The binder covered a largely nonpolar surface of the CRISPR-associated endoribonuclease Cas2 from Actinomycetes, formed by one face of a helix, the neighboring strands and nearby loops. All structures and binding effects described here were predicted by a model, and none is an experimental finding.

Target sequence: MALTVLVCYDISADGIRARVAAYLQQWGDRIQRSVFVCSLAPEDLIEVIARLTAMVEPATDAVHILPACGTCWSRLVAIGQADREPDKPYWAAL

Starting minibinder, 72 residues: SNLSPAEQEMREQMEAVVELATKKNEKIAKGKSKKKQKKFKELVKKMKEEHEKGQYENAIMYMFKIVYLLAH

This is the structural model for those sequences.
Amino acid sequence: MALTVLVCYDISADGIRARVAAYLQQWGDRIQRSVFVCSLAPEDLIEVIARLTAMVEPATDAVHILPACGTCWSRLVAIGQADREPDKPYWAAL
Amino acid sequence: SNLSPAEQEMREQMEAVVELATKKNEKIAKGKSKKKQKKFKELVKKMKEEHEKGQYENAIMYMFKIVYLLAH
Repeated sequence: MALTVLVCYDISADGIRARVAAYLQQWGDRIQRSVFVCSLAPEDLIEVIARLTAMVEPATDAVHILPACGTCWSRLVAIGQADREPDKPYWAAL
Repeated sequence: SNLSPAEQEMREQMEAVVELATKKNEKIAKGKSKKKQKKFKELVKKMKEEHEKGQYENAIMYMFKIVYLLAH
């Protein structure tokens, strides 16, 4: 079973920010410049927390992680280019 | 009051996260100073309290604090 997890970050160093984005892409999709929606089994969430802790600098960087239940997630409002609908072709809506 | 099926599933999944995080980091904590072991136990208690309250983002915040504590 997997959790839907929103990961938002504000990372100062360009190199670290790029590595975090590349890392998160294996777990989910970028929905905004610094926002990913990830599908994480419990063990994977623990791994993600450990990896993000190792990559970021607490004095300058911020990461917010919000787990959402399925019905909570389905209530997400998307405006503009943001799209939470799963039926859209992936090449069209990224 | 009663949780919906989706909310109950999330509670159970987050309970699994909390227990796995505790177990995994407990192994690491055994190799740390007594002071760090005491702080680890305190953070685990707070993490579990937040999960019981349904404050899952706060439980995740304590998981971060635990990992940070044990890495330094």

At the start, the binder's first helix ran from target P67, A68 and C69, past M1 and L3, to P42, L45 and I46 on the target helix. Its third helix lay against target I49, T53, P58, I65 and P67. Each step introduced binder mutations into the parent, meaning the best design up to that point.

Step 1 combined V17→I and A21→F in the first helix, where V17 had touched target P42, L45 and I46, and A21 had touched I46. The modelled interface was about as good as before, and the parent was kept. F21 reached target I46, but I17 no longer did. Binder A6 met target C69 and binder Q13 formed a hydrogen bond to the backbone of target A2, while other contacts with target P42, I49 and T53 were lost. The gains and losses may have cancelled.

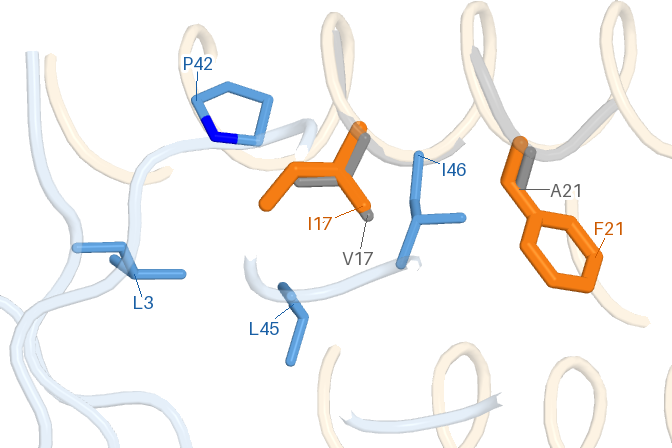
V17→I and A21→F beside target L3, P42, L45 and I46, with old side chains in gray, new ones in orange and target residues in blue. Here and below, any dashes link polar atoms that lie close in one sampled model; the discussion ignores those that don't recur across predictions.

Step 2 made Q13→D at a first-helix position that lay against target M1 and L3. The mutation was computed to be unfavorable and was dropped. The variant could not be placed reliably on the target. Aspartate is shorter than glutamine and charged, so it probably suited these nonpolar neighbors less well.

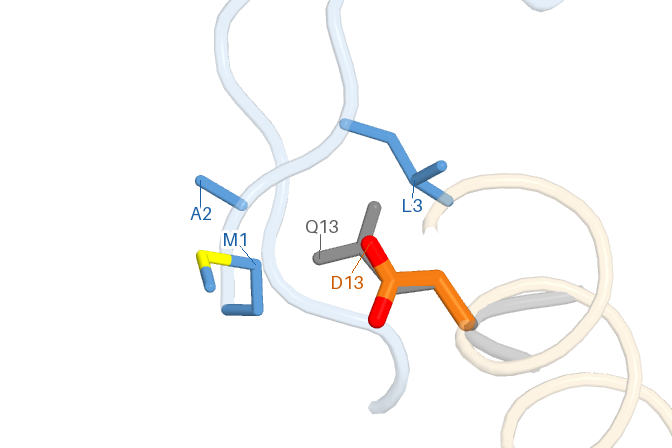
Q13→D with target M1, A2 and L3.

In step 3, A16→L enlarged a first-helix residue resting on target P42. The predicted effect was neutral, leaving the parent in place. Leucine still touched P42, while binder M14 lost contact with target L3. The position appeared to have room for a larger side chain without profiting from it.

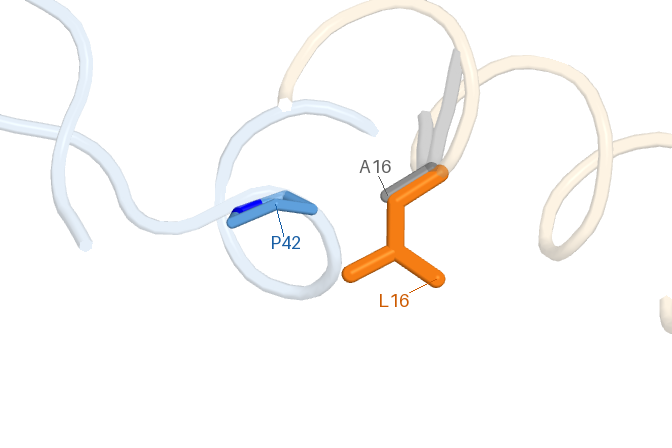
A16→L next to target P42.

Step 4 introduced N25→M farther along the first helix, where the asparagine had no persistent contact with the target. The modelled interface deteriorated sharply, and the mutation was discarded. No dependable binding arrangement emerged, a result that the contacts did not explain.

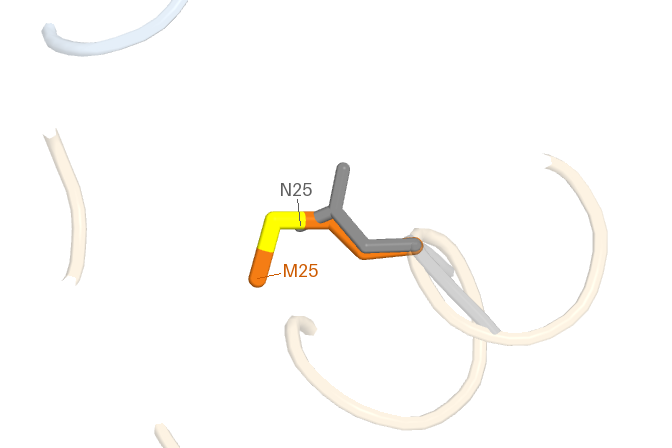
N25→M, with the variant overlaid on the parent's pose and no target residue near enough to be drawn.

Step 5 paired M10→V in the first helix with F64→Y in the third. M10 had covered target P67, A68 and C69, and F64 had touched target T53. The pair was computed to be highly unfavorable and was not kept. Its position on the target was uncertain. Valine is a poorer helix former than methionine, and tyrosine adds a hydroxyl that can be costly to bury, so either could have been responsible.

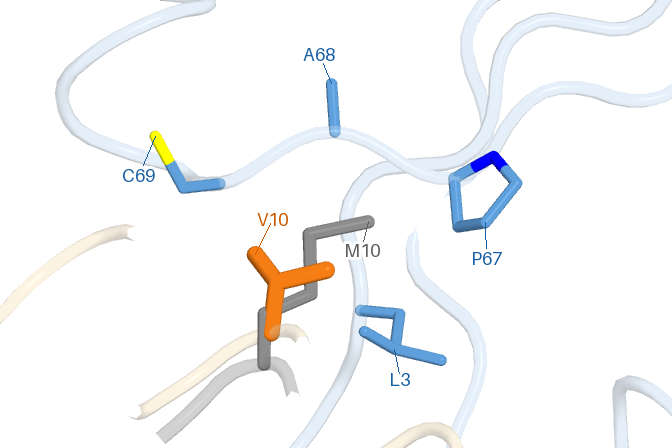
M10→V with target L3, P67, A68 and C69.

Step 6 changed adjacent third-helix residues through M63→G and F64→H, which had contacted target I49 and T53, respectively. A large deterioration of the modelled interface followed, and the parent stood. No well-defined complex was predicted. Glycine removes the side chain and tends to loosen a helix, while histidine is more polar than phenylalanine, so both plausibly eroded the nonpolar face.

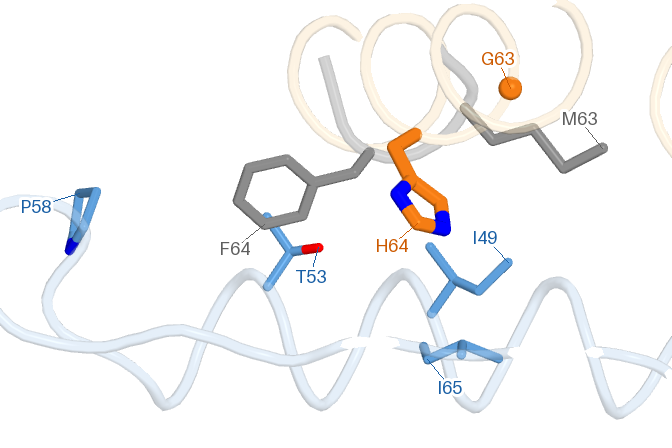
M63→G and F64→H near target I49, T53, P58 and I65.

In step 7, M14→E and A21→T altered the first helix, where M14 had bridged target L3 and P67 and A21 had met target I46. The combination was computed to be strongly unfavorable and was set aside. The variant had no reliable placement. A charge between leucine and proline was a likely liability, although a cost from the threonine could not be excluded.

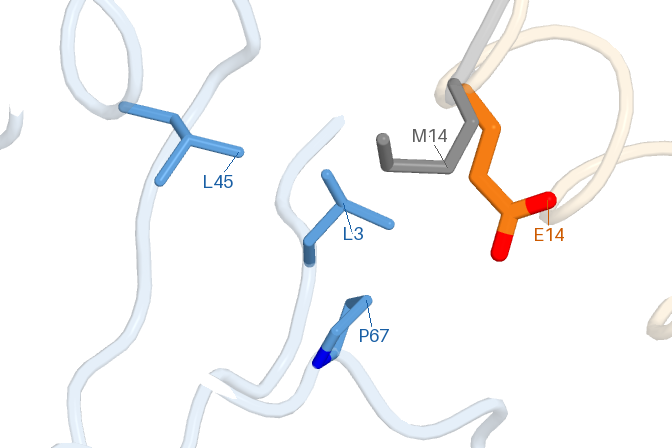
M14→E overlaid on the parent's pose, with target L3, L45 and P67.

Step 8 joined E9→H to I60→L. E9 in the first helix had touched target M1, and I60 in the third had sat among target I49, I65 and P67. The modelled interface deteriorated greatly, so neither mutation was retained. With no trustworthy structure, the cause remained open. The site may have required isoleucine's particular branching, or the loss of the glutamate may have mattered.

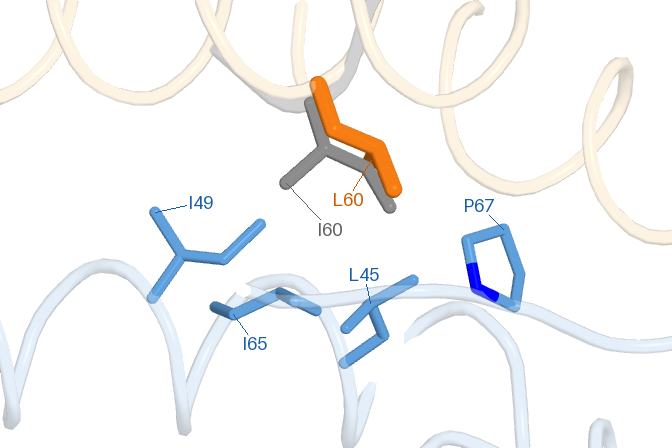
I60→L superimposed on the parent's pose, with target L45, I49, I65 and P67.

Step 9 made V17→Y alone, replacing the valine that lay against target P42, L45 and I46. This was computed to be very unfavorable, and valine stayed. The model found no convincing way to seat the variant. Since isoleucine had been tolerated in step 1, the likeliest reading was that tyrosine exceeded the available space.

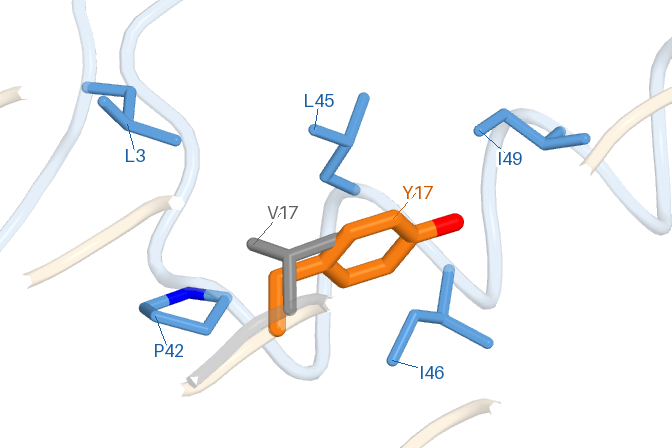
V17→Y overlaid on the parent's pose, among target L3, P42, L45, I46 and I49.

Step 10 combined E57→I and I60→R in the third helix. E57 had only grazed target I65, L66 and P67, whereas I60 had nestled against I49, I65 and P67. The modelled interface deteriorated severely, and the pair was rejected. No credible bound arrangement was obtained. A long, charged arginine probably fitted poorly in this nonpolar site, but its effect was not separated from that of E57→I.

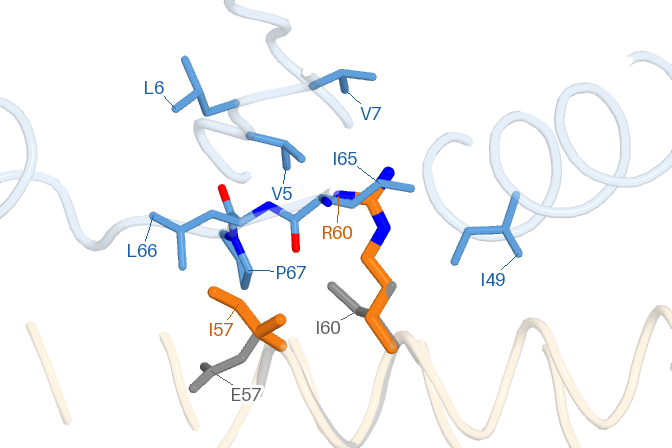
E57→I and I60→R laid onto the parent's pose, with target residues including I49, I65, L66 and P67.

Step 11 brought back A16→L together with V67→N in the third helix. A16 had touched target P42, and V67 target T53. The modelled interface improved, and this variant became the parent. Both new residues kept those partners, while binder M14 lost target L3 and binder Y68 lost target T53. Because A16→L alone had been neutral, the gain pointed to V67→N, by itself or in concert with the leucine. An amide may suit the surroundings of the threonine hydroxyl, although no hydrogen bond was identified.

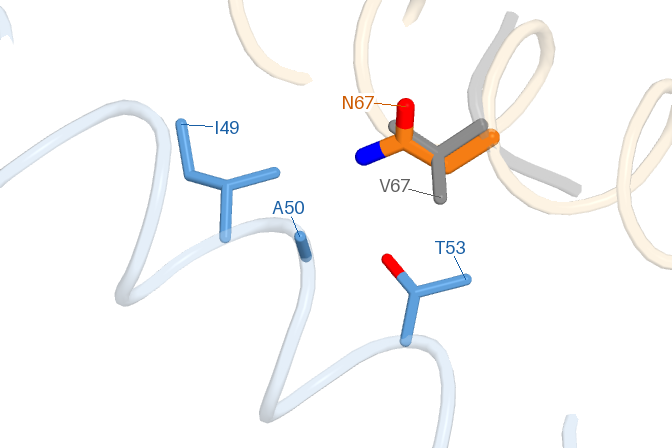
V67→N beside target I49, A50 and T53.

In step 12, A21→F was applied alone to the alanine facing target I46. It was computed to be favorable and was carried forward with L16 and N67. The phenylalanine lay against I46, and binder M14 regained target L3. The ring probably covered the isoleucine more fully than a methyl group could. In step 1, that benefit may have been masked by V17→I or by the different parent.

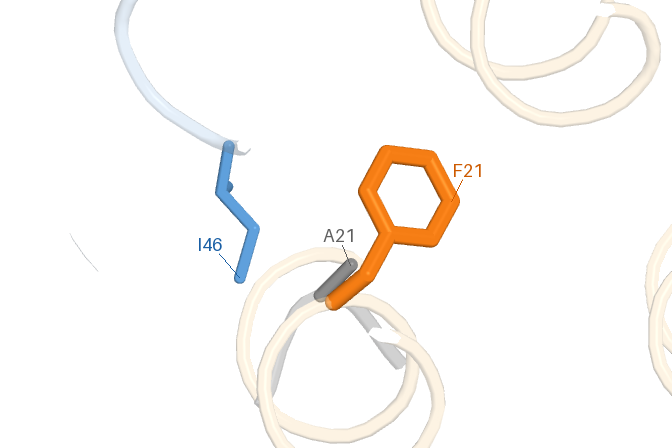
A21→F with target I46.

Step 13 made N67→A, shortening the residue that rested on target T53. The modelled interface deteriorated, so asparagine was retained. Alanine still touched T53, but binder V17 and I60 lost their contacts with target I46 and I49, respectively. With both valine and alanine faring worse than asparagine, a polar side chain here seemed to help seat the binder along the target helix.

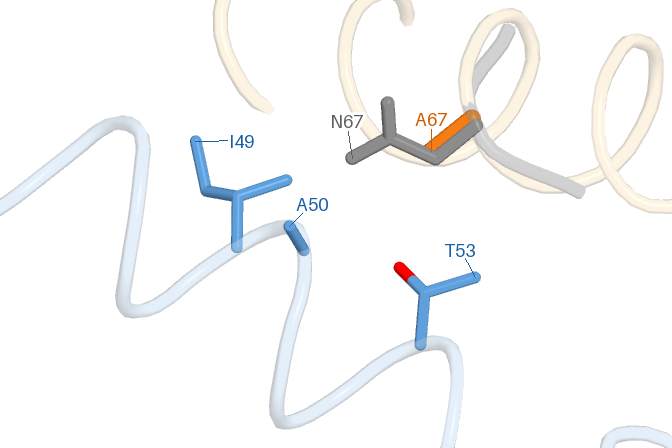
N67→A beside target I49, A50 and T53.

Step 14 introduced F64→Q in the third helix, where the ring by then contacted target I49, L52, T53 and I65. The change was computed to be unfavorable and was not adopted. Glutamine merely brushed I49 and T53, suggesting that this patch needed a broad nonpolar side chain. That reading also fitted the paired mutations of steps 5 and 6.

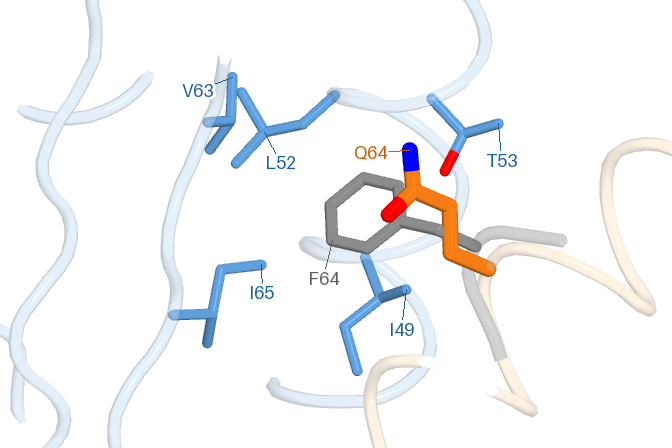
F64→Q among target I49, L52, T53, V63 and I65.

Step 15 paired M10→S with L16→T in the first helix. M10 had spanned target P67, A68 and C69, and L16 had touched target P42. The modelled interface was essentially no better or worse, and the parent remained. Serine kept only C69, and threonine kept P42. Binder Q13 gained a hydrogen bond to the backbone of target M1, and binder Y56 met target P67, perhaps in compensation. Methionine's length therefore seemed dispensable, at least in this parent.

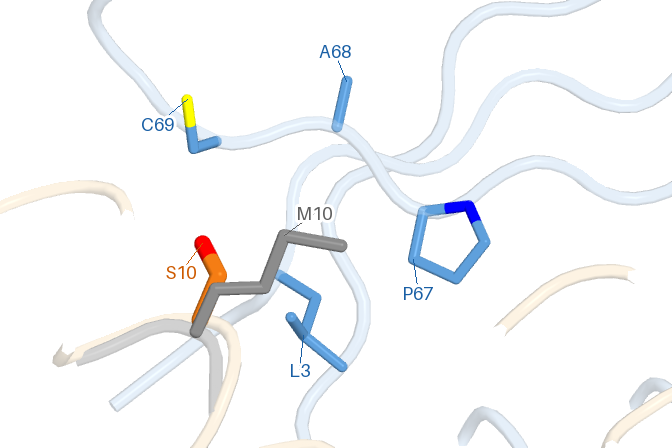
M10→S with target L3, P67, A68 and C69.

In step 16, A6→S accompanied N25→M in the first helix. A6 had touched target T71, while N25 still lacked a lasting contact. The predicted outcome was little changed, and neither mutation was taken up. Serine stayed against T71 and hydrogen-bonded to the backbone of target G70 and T71, whereas M25 found no regular partner. The large penalty of step 4 did not recur, either because the serine offset it or because this parent was more tolerant.

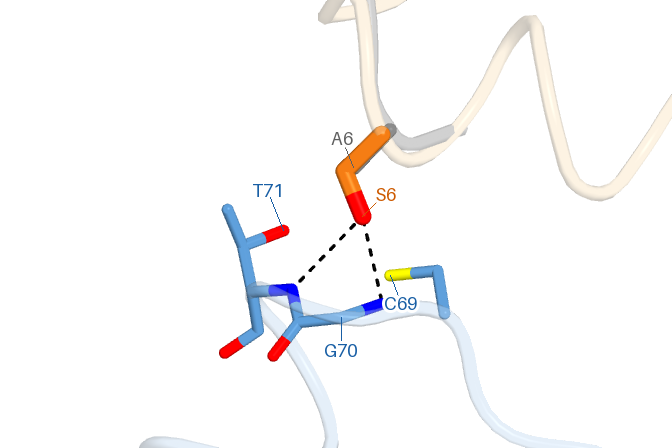
A6→S near target C69, G70 and T71.

Step 17 combined A6→H and Q13→V, replacing first-helix residues that had touched target T71 and target M1 and L3, respectively. The pair was computed to be highly unfavorable and was discarded. Histidine only skimmed target C69 and T71. Valine kept M1 and L3 and added target P42, but binder M14 lost target P67. Either the bulkier histidine or the branched valine may have shifted the helix.

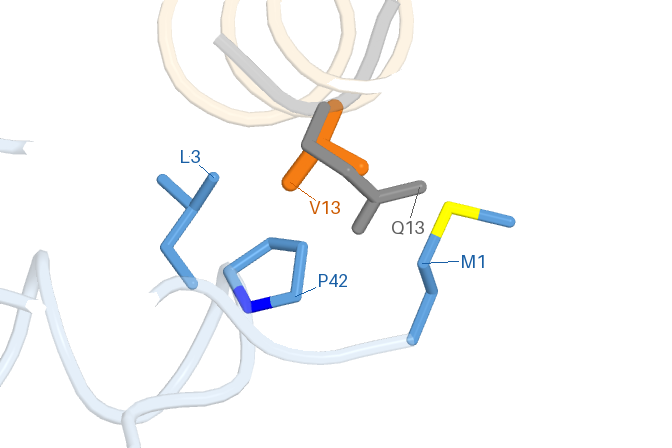
Q13→V with target M1, L3 and P42.

Step 18 made K23→E in the first helix and M61→Q in the third, where neither original residue had consistently touched the target. The modelled interface improved greatly, and both mutations were kept. Q61 formed a hydrogen bond to the backbone of target V63, while E23 remained without a stable contact. Binder Y56 gained target P67, and binder A6 lost target T71. Glutamine's amide can pair with exposed strand backbone far better than methionine can, which offered a plausible explanation, but a contribution from the charge reversal at position 23 was not ruled out.

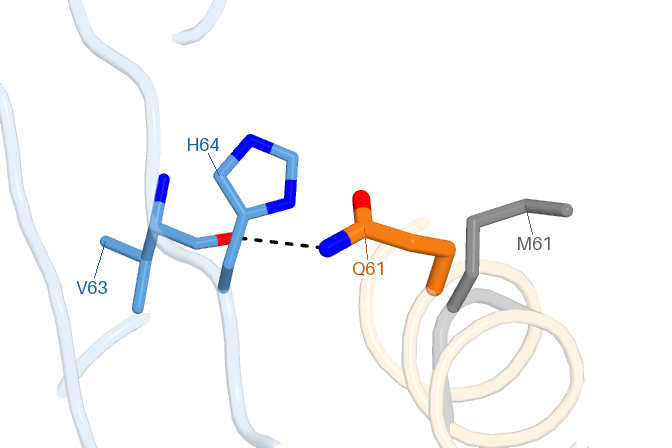
M61→Q beside target V63 and H64.

The best design overall came from step 18 and carried A16→L, A21→F, K23→E, M61→Q and V67→N. Its interface was predicted with confidence and computed to be far more favorable than that of the start.

Final sequence: SNLSPAEQEMREQMELVVELFTEKNEKIAKGKSKKKQKKFKELVKKMKEEHEKGQYENAIQYMFKINYLLAH

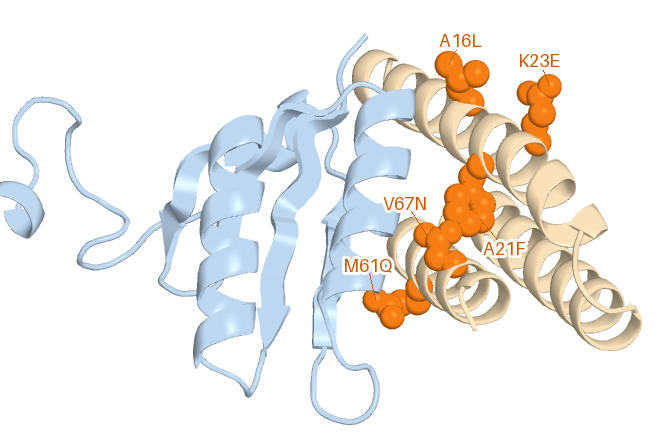
The whole final complex, with the target in pale blue, the binder in pale orange and side chains that differ from the start as orange spheres.

Overall, the predictions favored a closely fitted nonpolar face with a few well-placed polar groups. On the binder's first helix, this meant M14 against target L3 and P67, a compact aliphatic residue at position 17 against target P42, L45 and I46, and phenylalanine at position 21 over I46. On the third helix, I60, M63 and F64 gathered around target I49, with the ring extending to target L52, T53, V63 and I65. Amides were preferred at binder position 13, beside target M1 and L3, and at position 67, beside target T53. Glutamine at position 61, reaching the backbone of target V63, was favored in company with E23. Binder positions 10 and 16 were more permissive, accepting small polar residues together.

The predictions argued most directly against aspartate at binder position 13, tyrosine at 17, glutamine at 64, alanine at 67 and, in the starting design, methionine at 25. Paired mutations suggested, less certainly, avoiding charge at 14 or 60, altered branching at 60, glycine at 63, more polar rings at 64, and histidine at 6 together with valine at 13.